Designing a minibinder against a PPOX class enzyme

Our target is a PPOX class probable F420-dependent enzyme from Pseudonocardiaceae.

Target sequence: MSVTFNDATKALLDGKNFPVVATTNADGSPQSSVVWARRDGDTVVFATVQGRRKERNLRRDPRVSVSVFDMADPENYVEIRGRAEISVEGGRELIDELSRKYVGEDFPPEPPEVVRVLVRVVPEHVTGHSA

Starting binder sequence: GPSDLSDEEVARLFVLLLEAADPDIDDPEEKRRKKEAAIEAVRILAEAARQGNEQARFVLRFMAKNSARFGDPEIAELAAQV

Predicted starting complex, target first:
């Protein structure tokens, strides 16, 4: 059963807003971090580096929450809960796309041992004021 | 010469800046060590940029556009010397 985004959720994800991603640490405690993200249909994608804490957390436990609010009207927000799918393929392209969205420039080159990964959040629930 | 950084060498210096900006570091000694490495990386990039290295110049401009991530006052001061 797939979850689809309404127009308000799409606008929050398409705009230059700063989502907070929550993952679960090995001991069950929460970890949150701010990410660059974009929408891909009815999913959310963000990039990280293989081996970073959120990537390790999501490999172990794919449950994820993405909260995003409108920078111009912060109580206009949604939380998207779902499951993460991680791929190496597309990760470098995605960090460049996100860098262009947020900064206006491609992301600076990284040496080959830095492995950028694409994290796709497949939604299961959407809540919040604009859901 | 010492100002002729390759694109790969610039990329490795940039990674030091990203590692120092990792918000998950909570060990004070690791945080200090990584900040020290990042300061040295900016000094090298700034000198290379002054000598015409275009990739070093690009990295420093990128840092300026991402000031929240790289907004350490000491690092910002070094970059401004370019």
């Amino acid at each position: 059963m797939s979850v689809t985004f309404n127009d308000a959720t799409k606008a929050l994800l398409d705009g230059k807003n700063f989502p907070v991603v929550a993952t679960t640490n090995a001991d069950g405690s929460p970890q949150s971090s701010v990410v660059w993200a974009r929408r891909d249909g009815d999913t959310v994608v963000f990039a990280t580096v293989q081996g970073r804490r959120k990537e390790r957390n999501l490999r172990r436990d794919p449950r994820v929450s993405v909260s995003v609010f409108d920078m111009a009207d912060p109580e206009n927000y949604v939380e998207i809960r779902g499951r993460a799918e991680i791929s190496v393929e597309g990760g470098r392209e995605l960090i460049d796309e996100l860098s262009r969205k947020y900064v206006g420039e491609d992301f600076p080159p990284e040496p080959p041992e830095v492995v950028r990964v694409l994290v796709r959040v497949v939604p299961e629930h959407v809540t919040g004021h604009s859901a | 010469g010492p100002s002729d950084l390759s694109d790969e060498e610039v990329a490795r210096l940039f990674v030091l800046l990203l590692e120092a900006a990792d918000p998950d570091i909570d060990d004070p000694e690791e945080k200090r060590r990584k900040k020290e490495a990042a300061i040295e990386a900016v000094r090298i990039l700034a000198e290379a940029a002054r000598q015409g290295n275009e990739q070093a110049r690009f990295v420093l401009r990128f840092m300026a556009k991402n000031s929240a991530r790289f907004g350490d006052p000491e690092i910002a001061e070094l970059a401004a010397q370019v």

Every structure and binding effect here is predicted by computation, and none is measured in an experiment.

We begin with A68Q, in a binder loop where the alanine has no lasting contact with the target. Predicted binding is essentially unchanged, and the starting design remains our baseline, the best design so far. The longer, polar glutamine finds no partner either.

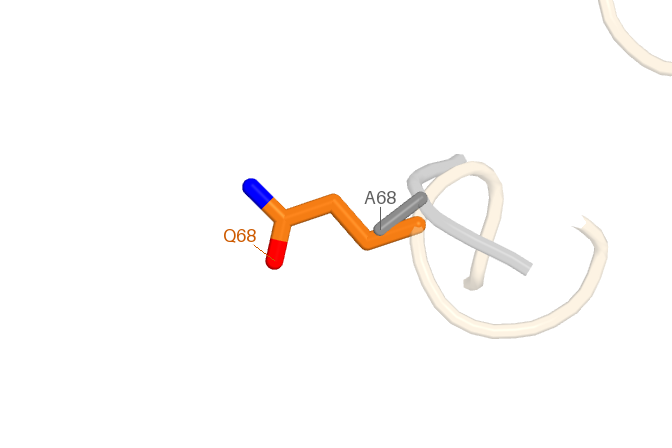
A68Q, with the old side chain in gray and the new one in orange; target residues, blue in close-ups, are too distant to appear here. Only one of the repeated predictions is pictured each time, with dashes for its possible hydrogen bonds; a bond that most other predictions lack is treated as absent in the text.

Next comes F62N, in helix 3 of the binder, where the phenylalanine rests against the target's V103, F107 and P108. This change is predicted to weaken binding greatly, so we discard it. Asparagine reaches only P108. The likely reason is that valine, phenylalanine and proline make a hydrophobic surface, which a small polar amide covers poorly.

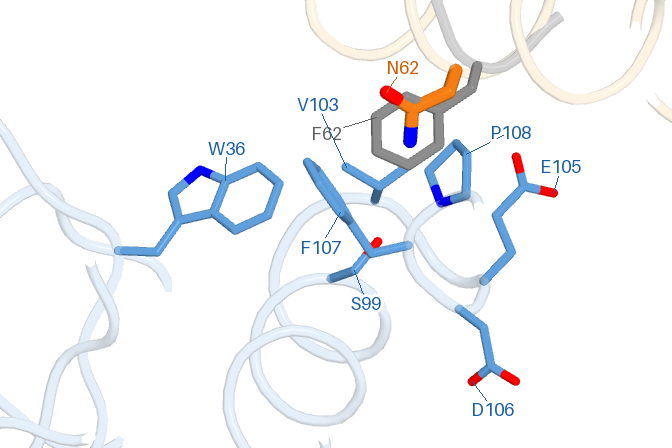
F62N beside target residues including V103, F107 and P108.

Now take A11L+D24N+F62G. The binder's A11, in helix 1, touches target E110. Its loop residue D24 hydrogen-bonds to target Q31 and leans on R53, while F62 covers the hydrophobic patch we just met. Predicted binding weakens sharply, and the baseline stays. The variant cannot be placed reliably on the target. Removing the entire side chain at 62 is a plausible cause, though the other changes may contribute.

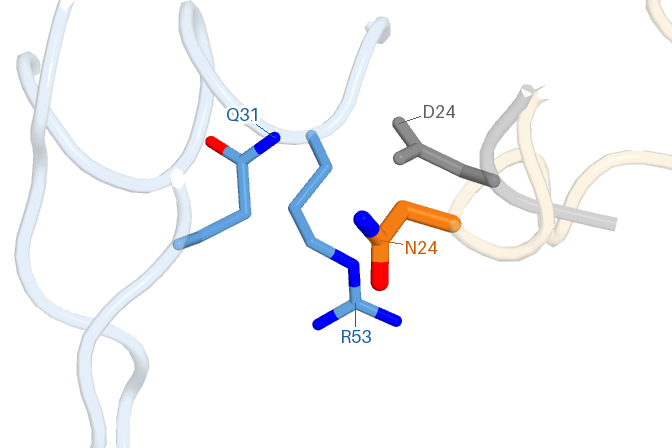
D24N with the target's Q31 and R53.

In F14L+F62V+K65G, the change at 62 has different company. Binder F14, in helix 1, lies against target F107 and P108. Binder K65, in helix 3, lies along target V103 and E105 and forms a salt bridge with the latter. The combination is predicted to weaken binding and is dropped. Leucine keeps only P108, valine meets E105, F107 and P108, and glycine just grazes V103. The binder picks up other contacts, such as V59 with target P108, but these apparently cannot replace the rings and the salt bridge.

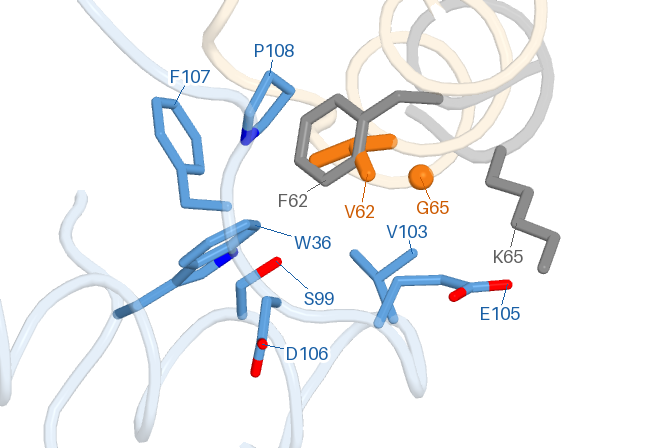
F62V and K65G near the target's V103, E105, F107 and P108.

What about F62L alone, putting an aliphatic side chain where the ring meets target V103, F107 and P108? The prediction is much weaker binding, so phenylalanine stays. Leucine still touches the same residues, and binder R61 even gains a salt bridge to target E105, so the contacts alone do not explain the loss. Perhaps a broad, flat ring fits this surface more closely. Nor is it clear why this fares worse than the combination containing valine.

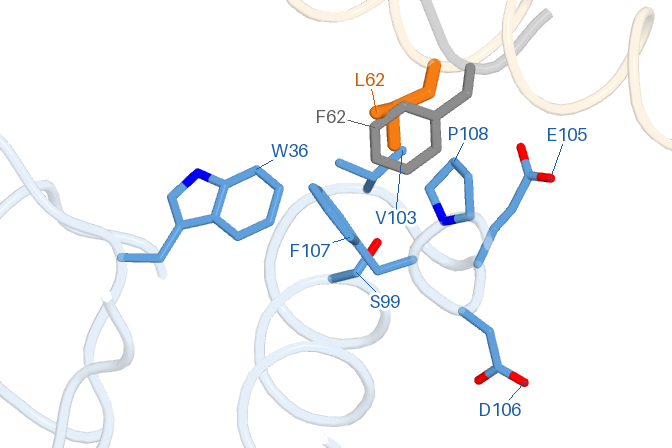
F62L with the target's V103, E105, F107 and P108 around it.

The next step is A11Y+R12N+F62I. Binder A11 sits against target E110, and its helix 1 neighbor R12 touches target P111 and forms a salt bridge with E113. F62 is on its usual patch. Together the changes are predicted to weaken binding severely, and we keep none. No dependable bound arrangement emerges. Added bulk at 11, lost charge at 12 and the missing ring at 62 could each play a part.

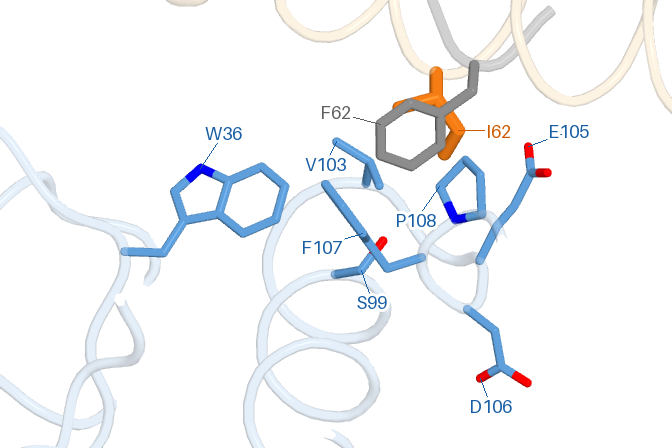
F62I and nearby target residues, among them V103, F107 and P108.

R32E reverses a charge in the binder's helix 2, at an arginine with no persistent target contact. It makes no appreciable difference to predicted binding, and we keep the arginine. Glutamate also stays clear of the target, which probably explains why either charge is tolerated.

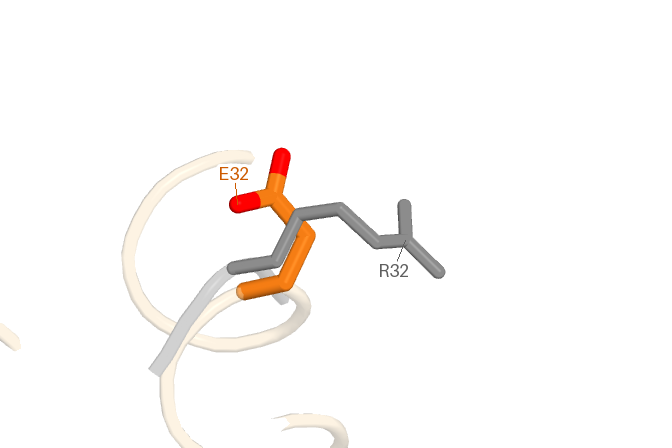
R32E, with no target residue near enough to draw.

With F14V we return to the helix 1 ring that lies on target F107 and P108. Binding is predicted to weaken, and the baseline holds. Valine retains P108 but loses F107. Other contacts shift too: binder A11 gains target P109 and P111, while binder R12 leaves P111 and D24 loses its hydrogen bond to target Q31. This single change suggests that position 14 needs a side chain large enough to span both F107 and P108.

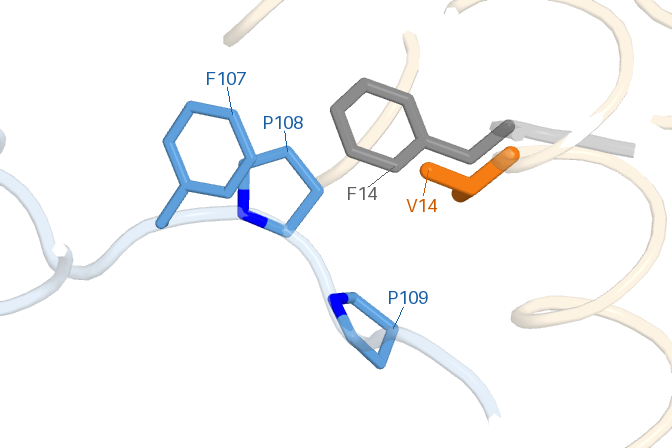
F14V next to the target's F107, P108 and P109.

Consider R12N+F14L+K65R. Here binder R12 starts out against target P111 and E113, F14 against F107 and P108, and K65 against V103 and E105. This set is predicted to weaken binding, so we leave it behind. Asparagine loses the E113 salt bridge and only brushes P111, and leucine again misses F107. Arginine preserves the E105 salt bridge but no longer lies against V103. Both charge pairing and hydrophobic contact are reduced, and we cannot say which matters more.

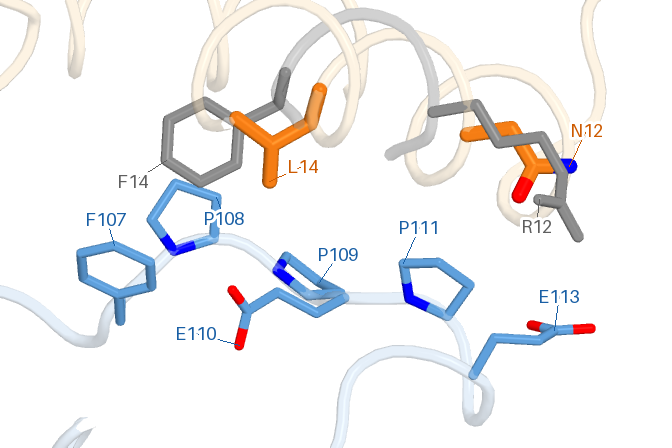
F14L and R12N along the target's F107, P108, P111 and E113.

Now V15D, in helix 1, puts a charge where the binder's valine touches target P111 and V114. The change is predicted to strengthen binding, and it becomes the new baseline. Aspartate keeps P111, gives up V114 and sits close to the negative charge of target E110, which hardly looks favorable. Elsewhere, however, binder D26 gains a salt bridge to target R53, L18 reaches target E110 and A11 reaches target P109, which binder Q55 lets go. The benefit may come from a small resettling of the whole binder, since the local contacts do not account for it.

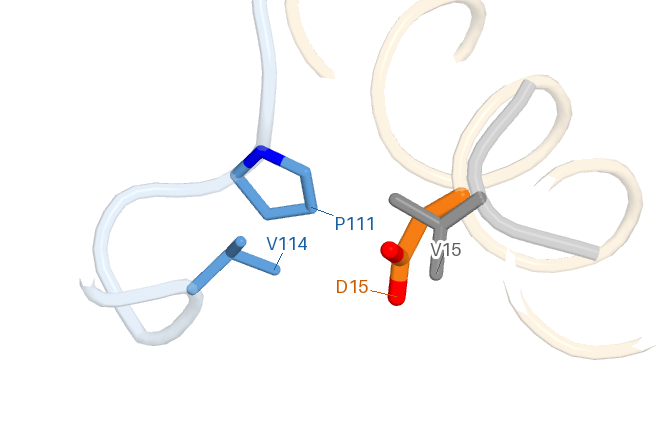
V15D with the target's P111 and V114.

On that baseline we try F14K+D15E+F62M. The binder's two phenylalanines share target F107 and P108, with F62 also on V103, and D15 touches target P111. Much weaker binding is predicted, and the changes are rejected. The model finds no trustworthy placement, so we have no new contacts to read. Losing both rings and bringing a charged lysine to a hydrophobic surface are reasonable suspects, while the effect of the longer acid at 15 is unknown.

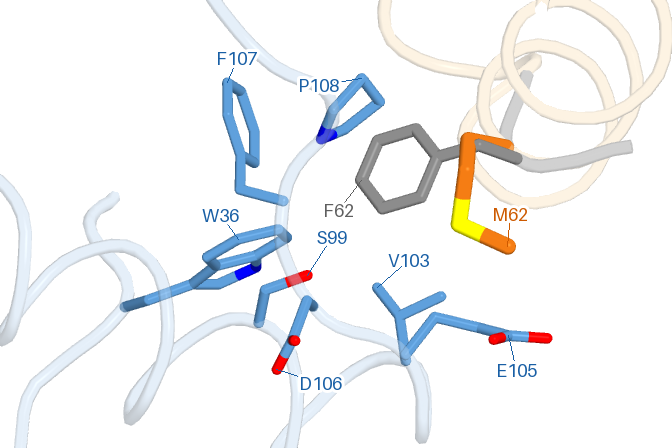
F62M, overlaid on the baseline's pose, near target V103, F107 and P108.

F62D places an aspartate where the binder's ring covers target V103, F107 and P108. This is predicted to weaken binding drastically, and the baseline is retained. The binder's position becomes uncertain. Burying a carboxylate against nonpolar side chains is generally costly, and the target's nearby E105 and D106 may add repulsion.

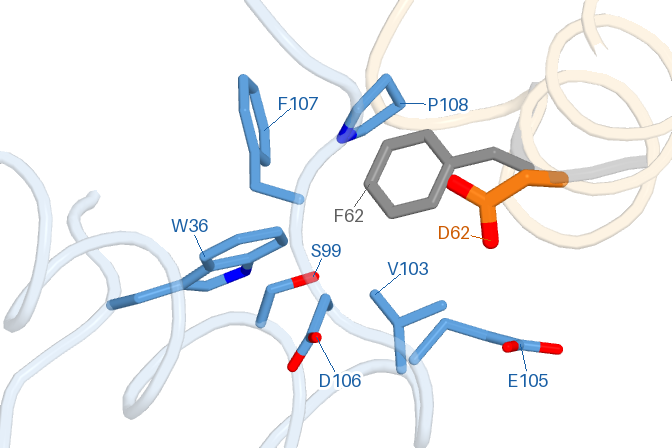
F62D, overlaid on the baseline's pose, with target V103, E105, D106, F107 and P108.

Then comes F14V+L18G+F62M. Binder L18, a turn along helix 1 from F14, touches target F107 and E110, so all three original side chains converge on F107. Predicted binding weakens by a wide margin, and nothing is carried forward. There is no convincing bound structure. The changes probably strip away much of the cover around F107, and glycine may also loosen the helix.

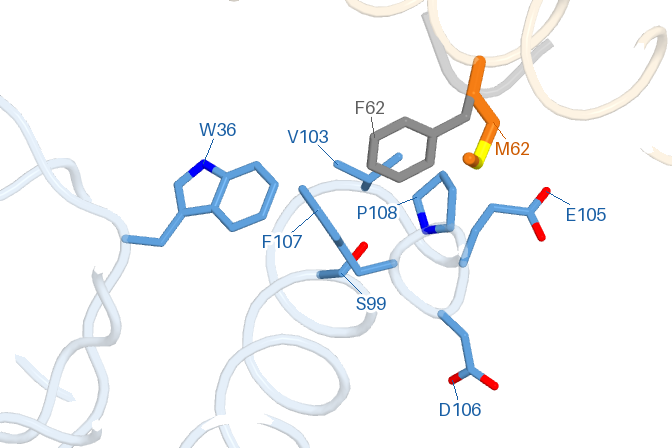
F62M, superimposed on the baseline's pose, beside target V103, F107 and P108.

We revisit F62N, now with D15 in the binder and the ring still on target V103, F107 and P108. Once more the change is predicted to weaken binding greatly, and we set it aside. Asparagine holds only P108, and binder A11 slips off target P109. The gain from V15D does not seem to reduce the need for this ring.

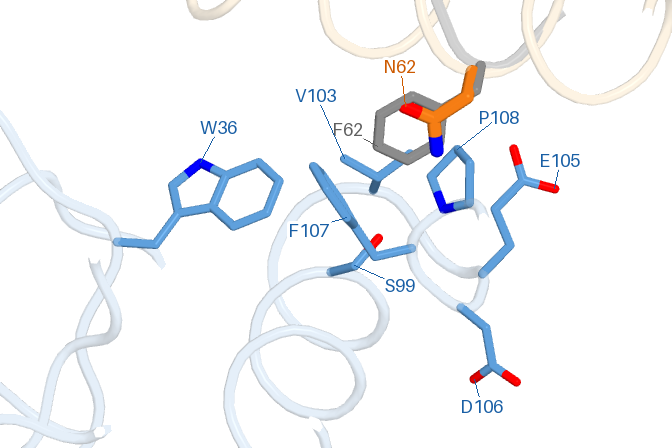
F62N among target residues that include V103, F107 and P108.

Our next step is F14W+D22Q+F58Y. Binder F14 rests on target F107 and P108, the binder loop residue D22 forms a salt bridge with target R52, and F58, in helix 3, touches target E105 and P108. The combination is predicted to strengthen binding, so all three changes join V15D in the baseline.

Tryptophan keeps F107 and P108 and adds a hydrogen bond to the P108 backbone. Tyrosine keeps P108 and trades E105 for a hydrogen bond to the backbone of target D106. Glutamine still touches R52, whose salt bridge passes to binder E19. Binder D24 exchanges its hydrogen bond with target Q31 for a backbone hydrogen bond to R53, and binder R69 is no longer close to the like charge of target R116. Rings that carry a hydrogen-bonding group plausibly suit a loop offering both nonpolar side chains and free backbone groups, but no single change can take the credit.

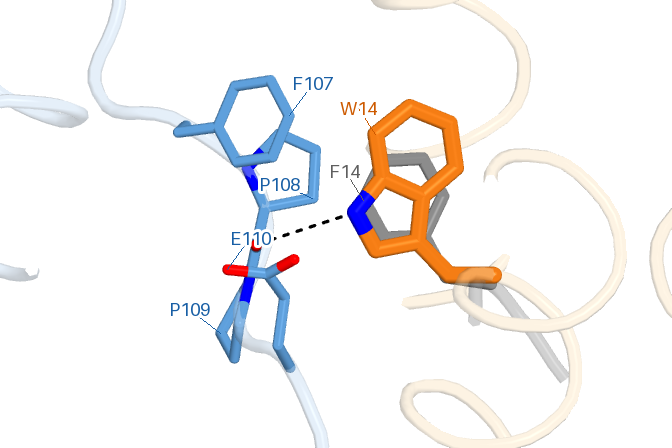
F14W alongside the target's F107, P108, P109 and E110.

With W14 and Y58 in place, we try F62N again, at the ring that covers target V103, F107 and P108. The result is far weaker predicted binding, and F62 stays. This time the binder has no reliable position on the target. Its new hydrogen bonds apparently cannot stand in for that hydrophobic contact.

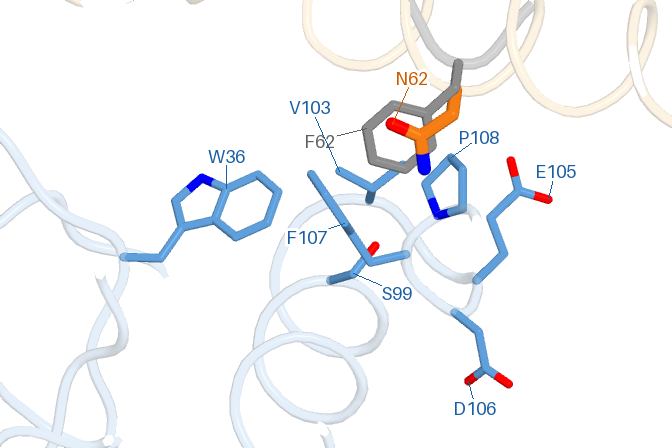
F62N in the neighborhood of target V103, F107 and P108.

P2L+F62N+A68Q combines the same replacement on the hydrophobic patch with changes at two binder loop residues, neither in regular contact with the target. It is predicted to weaken binding heavily, leaving the baseline as it is. Again the complex is poorly defined. Since F62N alone does the same, the simplest reading is that the loop changes offer no rescue.

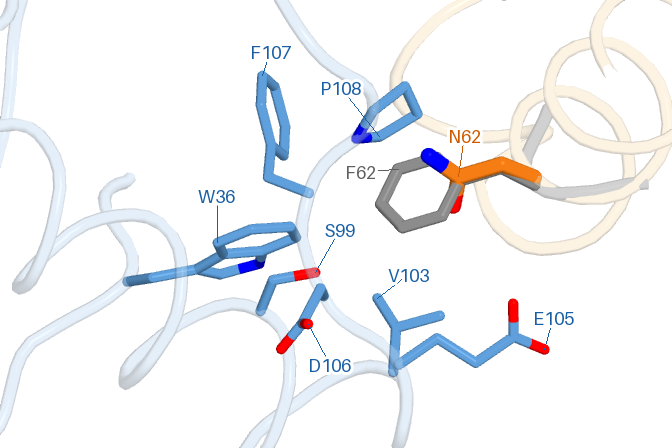
F62N, overlaid on the baseline's pose, with target V103, F107 and P108.

S67P introduces a rigid residue into the binder loop after helix 3, where serine has no consistent target partner. Predicted binding stays about level, and we keep serine. Proline makes no stable contact either. Binder K65 stops lying against target E105, a shift that seems to cost little.

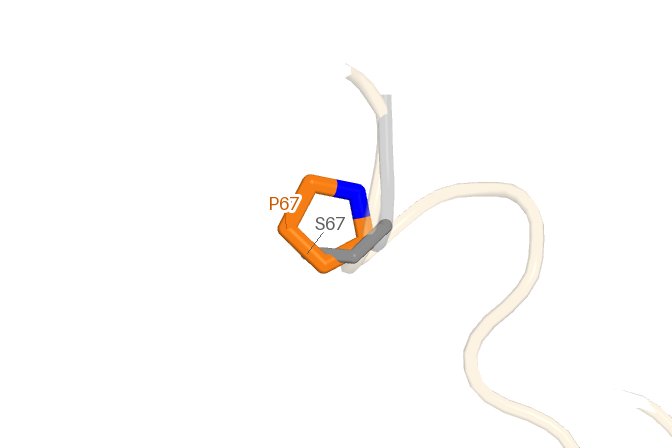
S67P, with no target residue within drawing distance.

Now take W14L. The binder's tryptophan covers target F107 and P108 and hydrogen-bonds to the P108 backbone. Replacing it is predicted to weaken binding, so tryptophan remains. Leucine touches only P108, and its side chain cannot form that hydrogen bond. Binder Y58 also loses its bond to target D106, and L18 loses target E110. As with the earlier leucine and valine variants, the smaller side chain misses F107, which suggests that a large ring both covers this spot and helps seat its neighbors.

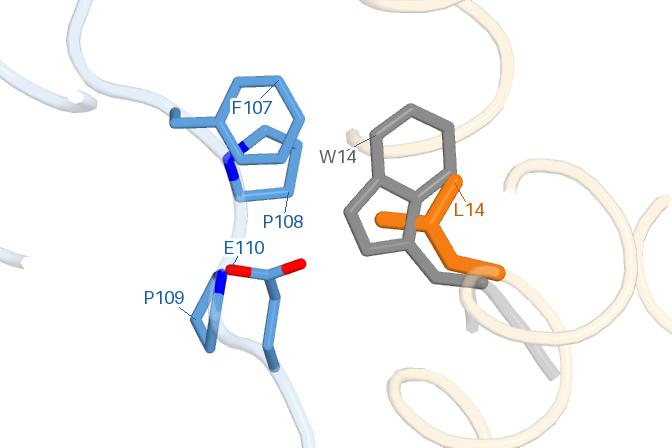
W14L with the target's F107, P108, P109 and E110.

The best design overall therefore carries F14W+V15D+D22Q+F58Y. It is predicted to bind far more strongly than the starting design, and its interface is modelled with confidence.

Final binder sequence: GPSDLSDEEVARLWDLLLEAAQPDIDDPEEKRRKKEAAIEAVRILAEAARQGNEQARYVLRFMAKNSARFGDPEIAELAAQV

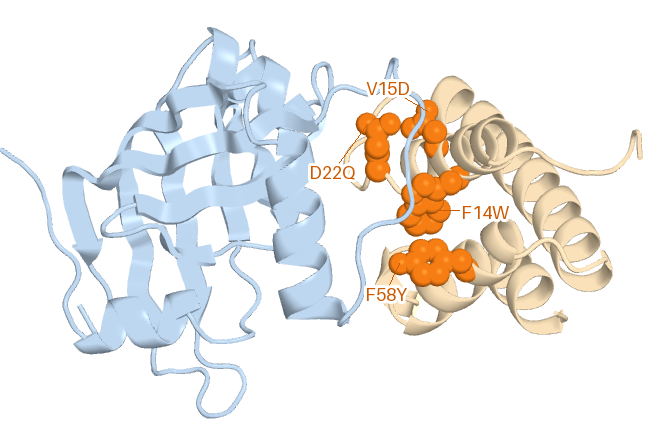
The whole final complex, with the target in pale blue, the binder in pale orange and the side chains that differ from the start as orange spheres.

So what does this target want from a binder? Above all, the predictions favor aromatic side chains gathered around its loop residues F107 and P108. Binder position 62 does best as phenylalanine, which also reaches target V103, and even leucine is a poor substitute. Position 14 favors a large ring. The best design pairs tryptophan there with tyrosine at 58, each hydrogen-bonded to the target's backbone, although they arrive together with Q22 and their separate shares are unknown. Binder L18 adds further hydrophobic cover on target F107.

Around that center, the favored design matches charges: binder R12 with target E113, K65 with target E105, E19 with target R52, and D26 with target R53. The binder's polar Q22 and D24 lie against those same target arginines, and its small A11 sits by target E110 and P111. These are features of the modelled interface whose individual worth is untested. At binder position 15, the predictions prefer aspartate to valine despite the acidic target residue nearby.

What they disfavor is giving up the ring at 62, whether for a polar, charged or aliphatic residue, or shrinking position 14 to leucine or valine. The changes tried at binder positions 32, 67 and 68, which make no lasting target contact, leave predicted binding about where it is.